# Minibinder replacements against the repressor NadR

The target was the transcription repressor NadR from Erysipelothrix, possibly just one domain of it. The site combined helices, strands and loops, with both hydrophobic and polar side chains.

Target sequence: MDGESRRQEILSRLLKQDKAISATAFANEFGVSRQIIVGDIALLRASGQDILATSKGYVLNHTHDALIRKVIAVSHTTDQTEIELLTLVKHGAIVENVIIEHPLYGEITGGLNIRTQEDVKDFLSSGVQLLSGLTEGLHLHTIYVQNEADYDALIKDLEQLNILYRN

Starting minibinder, 88 residues: GEEEELEEFEKKLEKAESKDEAFRHVEDYLKKYDDDLQEFFRNLFKDPKRPKAFLEAMFEMFIFEPEDAEDDKIIFIVFMIALRKLNQ

Modelled complex:
Amino acid sequence: MDGESRRQEILSRLLKQDKAISATAFANEFGVSRQIIVGDIALLRASGQDILATSKGYVLNHTHDALIRKVIAVSHTTDQTEIELLTLVKHGAIVENVIIEHPLYGEITGGLNIRTQEDVKDFLSSGVQLLSGLTEGLHLHTIYVQNEADYDALIKDLEQLNILYRN
Amino acid sequence: GEEEELEEFEKKLEKAESKDEAFRHVEDYLKKYDDDLQEFFRNLFKDPKRPKAFLEAMFEMFIFEPEDAEDDKIIFIVFMIALRKLNQ
Repeated sequence: MDGESRRQEILSRLLKQDKAISATAFANEFGVSRQIIVGDIALLRASGQDILATSKGYVLNHTHDALIRKVIAVSHTTDQTEIELLTLVKHGAIVENVIIEHPLYGEITGGLNIRTQEDVKDFLSSGVQLLSGLTEGLHLHTIYVQNEADYDALIKDLEQLNILYRN
Repeated sequence: GEEEELEEFEKKLEKAESKDEAFRHVEDYLKKYDDDLQEFFRNLFKDPKRPKAFLEAMFEMFIFEPEDAEDDKIIFIVFMIALRKLNQ
């Protein structure tokens, strides 16, 4: 199966079901490495497909029409990552992504889709060491909140923790 | 071991006198992993948007599928080194 046919099959599978499918699952099905599947996802996104990465695998993105979108700026050390994320999910926020400024590649966005304390635990056990150099210091999050009161409360908590960035 | 091979690869890449020579070193390194990776690497440079999209997708894989995939980490490092050199 050539790469274009494989990418069309990946897209077809994501369209036909709501269940997330991991890079490992696709790799096993198609007999390729996980990096090839990651490349396929990148190419599909570049062609305009709105594919979201989650702890359970890839899904087509669903709109957050009932939620309020906010972009927050934070600055903290790696050891503060846990309290940052737990504070956000405590207030019901969905942490869609992390956004960092790379000196060569510009703004780099990594999908997180963190919604629950379990998601925070999974993230910390699996990715924190690799990410420590990338998220040390200033970075942004796109978050979704249920209402302005929840947003005001989480901002107050982040300010009290000295995590919220003020330029 | 694998760390020594990666250091030798990086030195070869730094000494490369052309983008074609650098590209060949990357392809030679990737041969030991998967034939499809060479094709993927060639396609990555056909569009200037693809290297960034790949880095973003790899970032997500390390977050969500961090299994014992030392090859994934090495391949990611190889791509980072190559992208730095080829974008100079």

Every structure and binding effect described here was calculated, and none was measured. A script chose the replacements, and each candidate was built on and compared with the best design so far, called the reference. The first reference was the starting design, which the modelling could not place reliably on NadR.

## Candidate 1: F54L and E65I

The binder's Phe54 in helix 4 and Glu65 in the following loop had no assignable contacts yet. Replacing both gave a poorer predicted binder. Its placement remained uncertain, leaving no structural explanation.

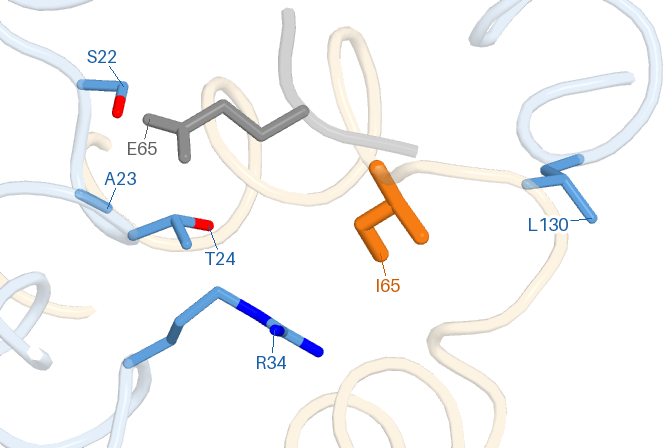
E65I near the target's Ala23, Thr24 and Arg34, with the old side chain gray, the new one orange and target residues blue. These views use one predicted model apiece and draw its polar contacts as dashes; only those that persist from model to model count as bonds in the text.

## Candidate 2: D71E and D72L

These replacements changed neighbouring aspartates in binder helix 5, neither with a known partner. The pair was predicted to be damaging. Again, there was no dependable complex to interpret.

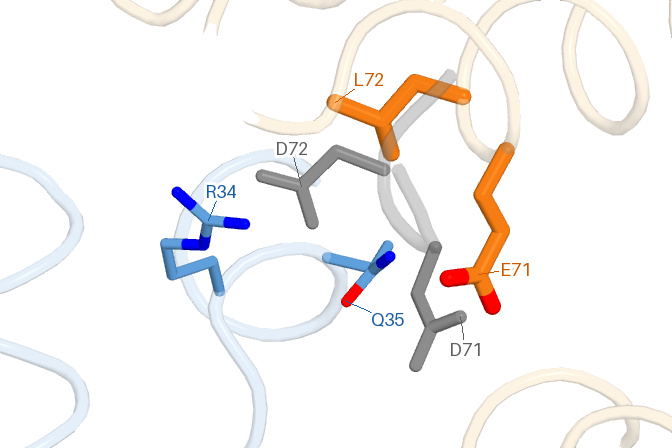
D71E and D72L with the target's Arg34 and Gln35.

## Candidate 3: D36G and E56N

The binder's Asp36 in helix 3 and Glu56 in helix 4 also lacked defined contacts. Removing both charges was predicted to be tolerated, with about the same result as the reference. The binder still had no settled position, and the starting design was retained.

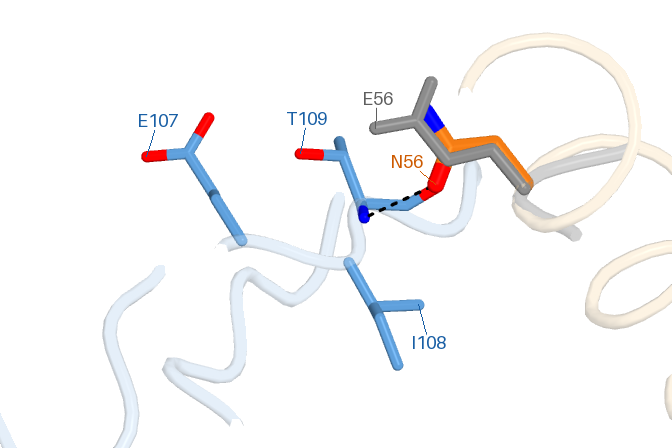
E56N beside the target's Glu107, Ile108 and Thr109.

## Candidate 4: I63L and F64H

Ile63 and Phe64 ended binder helix 4, their partners still undefined. This candidate was a better predicted binder and became the reference.

An interface could now be read. Leu63 rested on the target's Gly110 and Leu130. His64 lay against the target's Thr54, Ser55 and Leu112, hydrogen bonding to the Ser55 side chain and the backbones of Ser55 and Gly111. Histidine offers ring nitrogens that phenylalanine lacks, which may have helped anchor the helix, though neither replacement was tested alone.

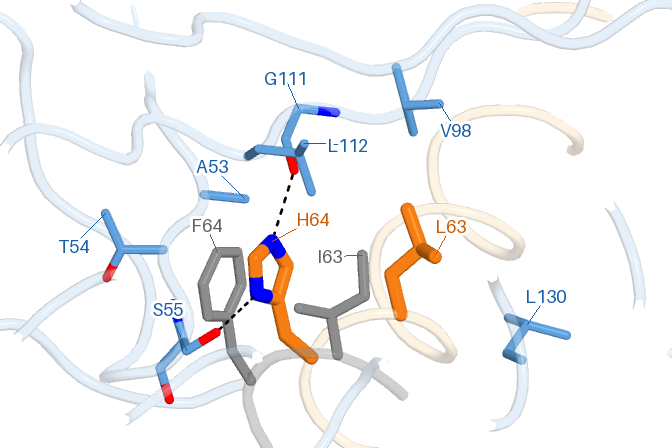
I63L and F64H among the target's Thr54, Ser55, Gly111, Leu112 and Leu130.

## Candidate 5: A53E and E56N

In binder helix 4, Ala53 grazed the target's Ala42, while Glu56 packed against the target's Ile108 and Thr109 and hydrogen bonded to the Thr109 backbone. Replacing them was predicted to be advantageous, and both changes were kept.

Asn56 retained the Thr109 contacts, and Glu53 only brushed the target's Ala42 and Ala46. The binder's His64 lost its hydrogen bonds to Ser55, so the contacts did not explain the gain. Removing a negative charge near the target's Glu107 was one possible benefit.

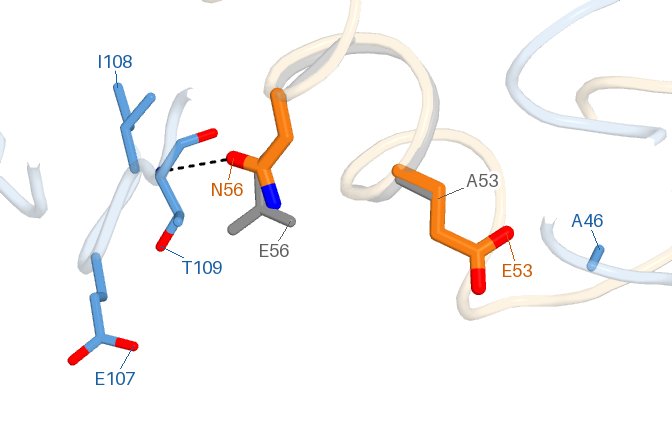
A53E and E56N with the target's Ala46, Glu107, Ile108 and Thr109.

## Candidate 6: F40N and F62I

Phe40 in binder helix 3 covered the target's Ile36 and Gly39, and Phe62 in helix 4 lightly met the target's Arg34, Gln35 and Leu130. The result was a poorer predicted binder.

Ile62 packed against Leu130, but Asn40 found no lasting partner. A small polar amide probably could not replace a broad ring lying on the target's helix.

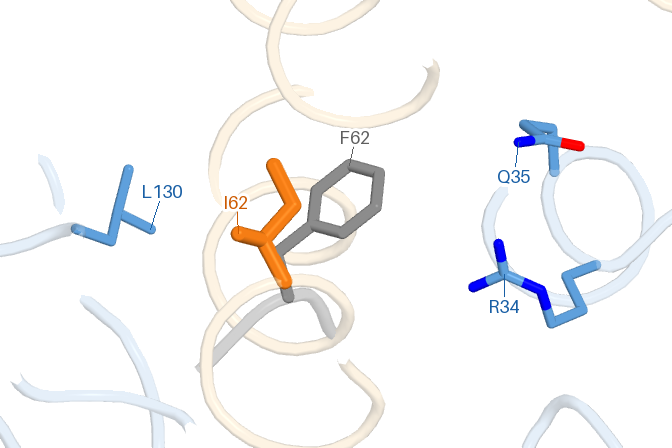
F62I near the target's Arg34, Gln35 and Leu130.

## Candidate 7: L37K, F54M and P66S

The binder's Leu37 skimmed the target's Ile36, Phe54 lay over the target's Val38 and Gly39, and loop residue Pro66 leaned on the target's Ser126, with a backbone hydrogen bond to Arg34. Together, the replacements were predicted to be severely damaging.

Met54 kept only Gly39, Ser66 scarcely reached Ser126, and Lys37 merely grazed the target's Gln35. Losing both a flat aromatic surface and proline's loop rigidity could account for the drop.

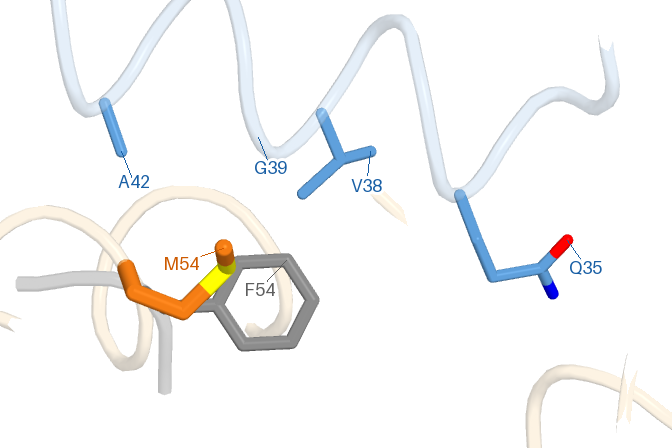
F54M over the target's Gln35, Val38, Gly39 and Ala42.

## Candidate 8: E39D, F40Y and D72N

The binder's Glu39 formed a salt bridge with the target's Arg7, Phe40 covered Ile36 and Gly39, and the backbone of Asp72 hydrogen bonded to the target's Gln35. This combination was a poorer predicted binder.

Tyr40 preserved the packing, extended it to the target's Leu43 and added hydrogen bonds to the target's Arg6, Arg7 and Asp40. Asn72 also bonded to Gln35. However, the shorter Asp39 lost its salt bridge, as did the binder's Asp36 with Arg6, and these losses may have outweighed the additions.

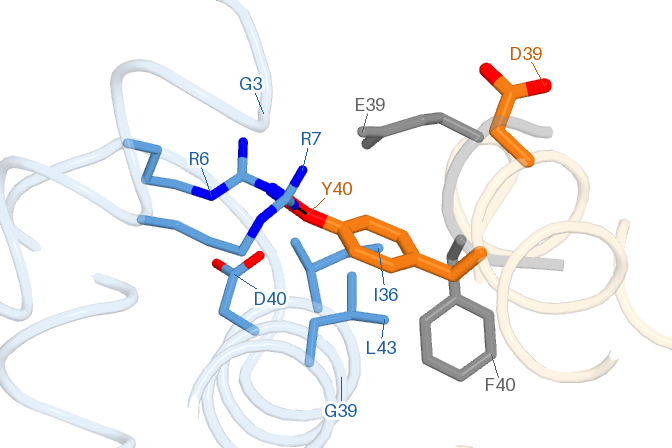
E39D and F40Y with the target's Arg6, Arg7, Ile36 and Asp40.

## Candidate 9: L55R, F62I and M80L

Leu55 in binder helix 4 packed against the target's Tyr105 and Ile108, Phe62 made only glancing contacts, and Met80 in helix 5 rested on Tyr105. The prediction found this set advantageous, making it the new reference.

Arg55 kept the Ile108 contact and hydrogen bonded to the target backbone at Tyr105 and Glu107. Leu80 stayed on Tyr105, Ile62 had no persistent contact, and the binder's His64 regained its bond to the Ser55 backbone. Arginine plausibly suited this strand edge, since its stem can pack while its tip donates hydrogen bonds, but its contribution was not isolated.

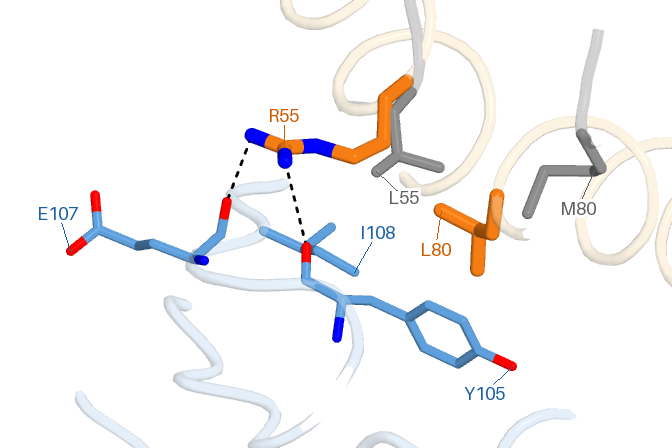
L55R and M80L beside the target's Tyr105, Glu107 and Ile108.

## Candidate 10: F40N and M58L

The binder's Phe40 still covered the target's Ile36 and Gly39, while Met58 in helix 4 pressed against the target's Gln35. Changing both was predicted to be damaging.

Asn40 only brushed Ile36, and Leu58 made marginal contact with Gln35 and Val38. Thinner coverage of this target helix was the likely cost.

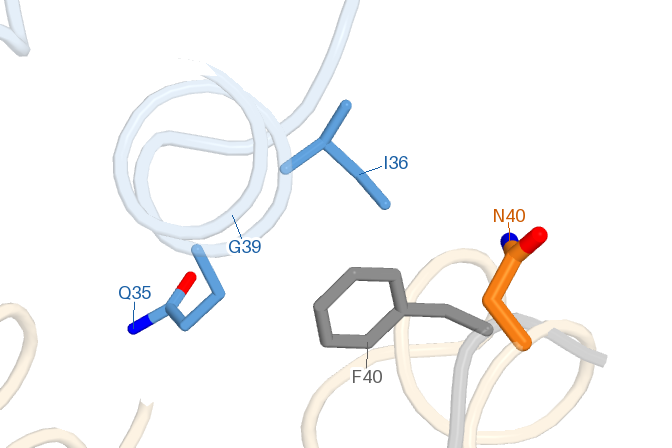
F40N beside the target's Gln35, Ile36 and Gly39.

## Candidate 11: F40N, E60D and M61E

Phe40 was replaced along with two residues of binder helix 4. Glu60 formed a salt bridge with the target's Arg45, packed against the target's Ala53, Gly110 and Gly111, and hydrogen bonded to the Gly111 backbone. Met61 lay against the target's Arg34 and Val38. A poorer predicted binder resulted.

Asp60 kept the polar links but no longer packed against the glycines. Glu61 paired with Arg34 and hydrogen bonded to the target's Tyr58. These gains apparently did not offset the reduced packing at binder positions 40 and 60.

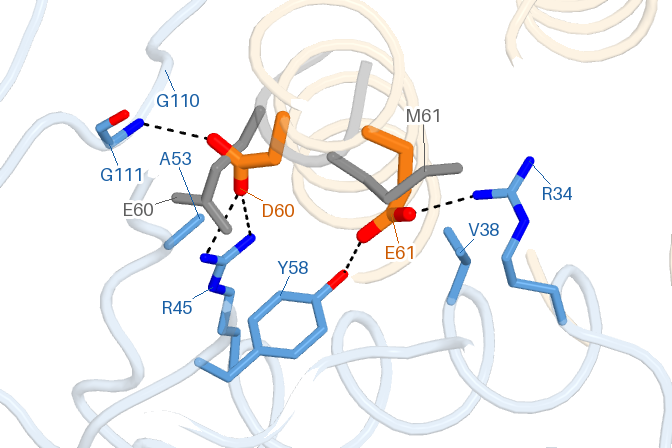
E60D and M61E with the target's Arg34, Arg45, Tyr58 and Gly111.

## Candidate 12: E67D and K73E

The binder's loop residue Glu67 just reached the target's Arg34, and Lys73 in helix 5 rested on the target's Leu130. This pair was predicted to be strongly damaging.

Asp67 still grazed Arg34, while Glu73 kept the packing and added a hydrogen bond to the Leu130 backbone. The binder's Phe54, Leu63 and His64 each lost contact elsewhere, hinting at a shifted fit, but the local changes did not explain so large a drop.

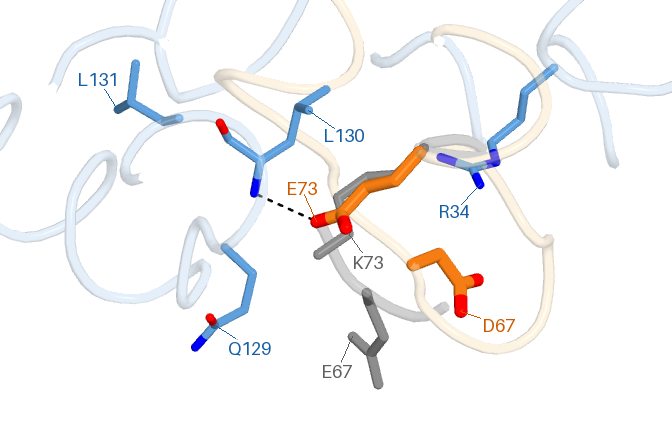
E67D and K73E near the target's Arg34, Gln129 and Leu130.

## Candidate 13: F40N and M61E

The binder's Phe40, on the target's Ile36 and Gly39, and Met61, on Arg34 and Val38, were replaced with Glu60 left intact. The candidate was a poorer predicted binder.

Glu61 again engaged the target's Arg34 and Tyr58, but Asn40 hardly touched Ile36, and the binder's Phe54 and Met58 lost their packing against Gln35. E60D was therefore not needed for a decline.

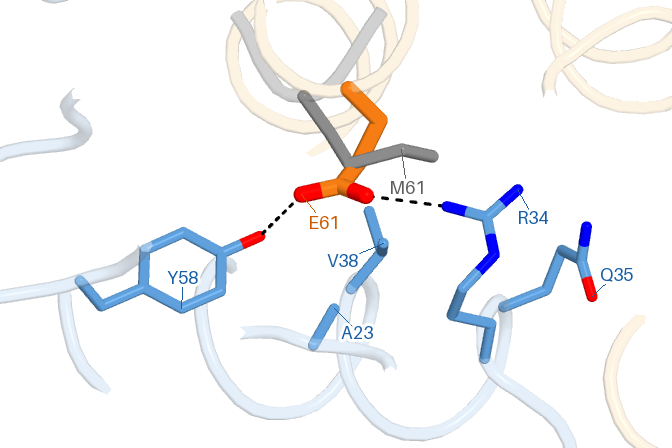
M61E among the target's Arg34, Gln35, Val38 and Tyr58.

## Candidate 14: M61E and E65F

Met61 was now replaced alongside the binder's Glu65, which packed against the target's Ser22 and Ala23 and hydrogen bonded to the Ala23 and Thr24 backbones and the Thr24 side chain. The outcome was a much poorer predicted binder.

Glu61 made the same contacts as before, whereas Phe65 lost that whole network and lay on the target's Ser55. A phenyl ring cannot replace a carboxylate's hydrogen bonds, which probably contributed heavily.

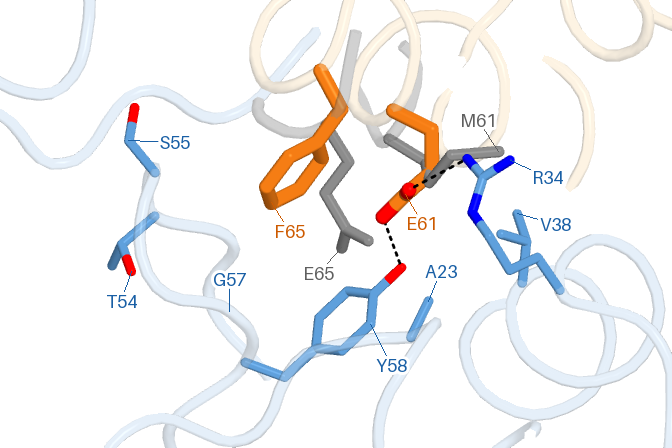
M61E and E65F with the target's Ala23, Arg34, Ser55 and Tyr58.

## Candidate 15: D36G and M61E

Asp36 in binder helix 3 packed against the target's Ile36, and Met61 against Arg34 and Val38. These replacements were predicted to be damaging.

Gly36 retained only a faint contact, and Glu61 again paired with Arg34. The binder's Phe40 and Phe54 both lost some of their packing partners. Glycine may have loosened helix 3, though M61E could also have been responsible.

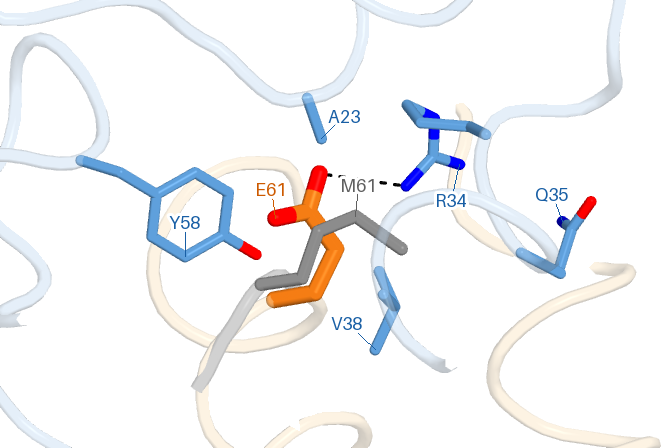
M61E near the target's Arg34, Val38 and Tyr58.

## Candidate 16: F40N and K49N

The binder's Phe40 covered the target's Ile36 and Gly39, whereas Lys49 in helix 4 had no regular partner. Replacing both produced a poorer predicted binder.

Asn49 remained unengaged, and Asn40 only skimmed Ile36. This was the clearest suggestion that losing the ring was costly, although an indirect effect of K49N remained possible.

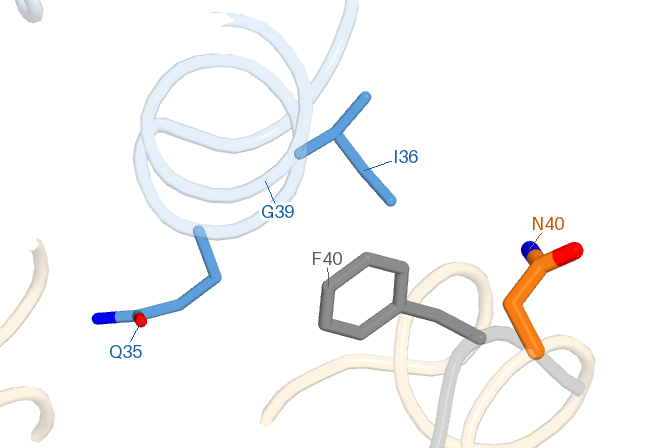
F40N against the target's Gln35, Ile36 and Gly39.

## Candidate 17: E60L and L80Y

The binder's Glu60 linked the target's Arg45 to the Gly111 backbone, and Leu80 rested on the target's Tyr105. The pair was predicted to be highly damaging.

The binder could no longer be placed with confidence. Leucine can form neither of glutamate's polar links, a plausible cause, although the bulkier Tyr80 may also have interfered.

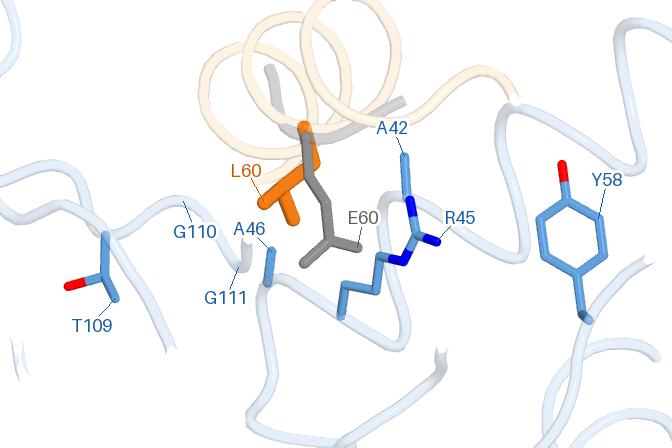
E60L amid the target's Arg45, Tyr58, Gly110 and Gly111.

## What the predictions favor

Candidate 9 was the best overall, carrying A53E, L55R, E56N, F62I, I63L, F64H and M80L. It was a far better predicted binder than the start, with a confidently modelled interface.

Final sequence: GEEEELEEFEKKLEKAESKDEAFRHVEDYLKKYDDDLQEFFRNLFKDPKRPKEFRNAMFEMILHEPEDAEDDKIIFIVFLIALRKLNQ

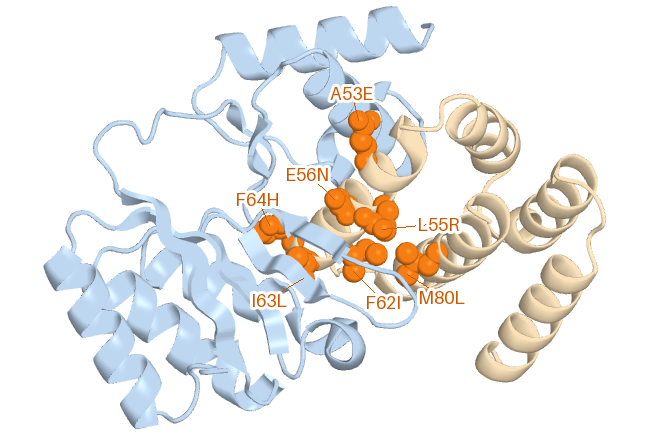
The final complex, with the target pale blue, the binder pale orange and side chains that differ from the start as orange spheres.

The predictions favored hydrophobic packing framed by well-placed polar groups, mostly from binder helix 4. Phe59, never varied, filled the patch around the target's Val98, Ile100, Ile108, Leu131 and Leu134, while Leu63 met the target's Phe123 and Leu131. Binder rings at 40 and 54, with methionines at 58 and 61, covered the target helix from Arg34 to Gly39.

Exposed target backbone suited hydrogen-bonding side chains: the binder's Arg55 at Tyr105 and Glu107, Asn56 at Thr109, His64 at Ser55 and Gly111, and Glu65 at Ala23 and Thr24. The binder's Glu60 and Asp72 paired with the target's Arg45 and Arg34, respectively.

Because replacements came in groups, individual effects remained inferences. The predictions argued against hydrophobic residues at binder positions 60 and 65, asparagine at 40, and the E67D and K73E pair. They also disfavored every candidate with glutamate at 61, where a new salt bridge repeatedly came with lost packing elsewhere.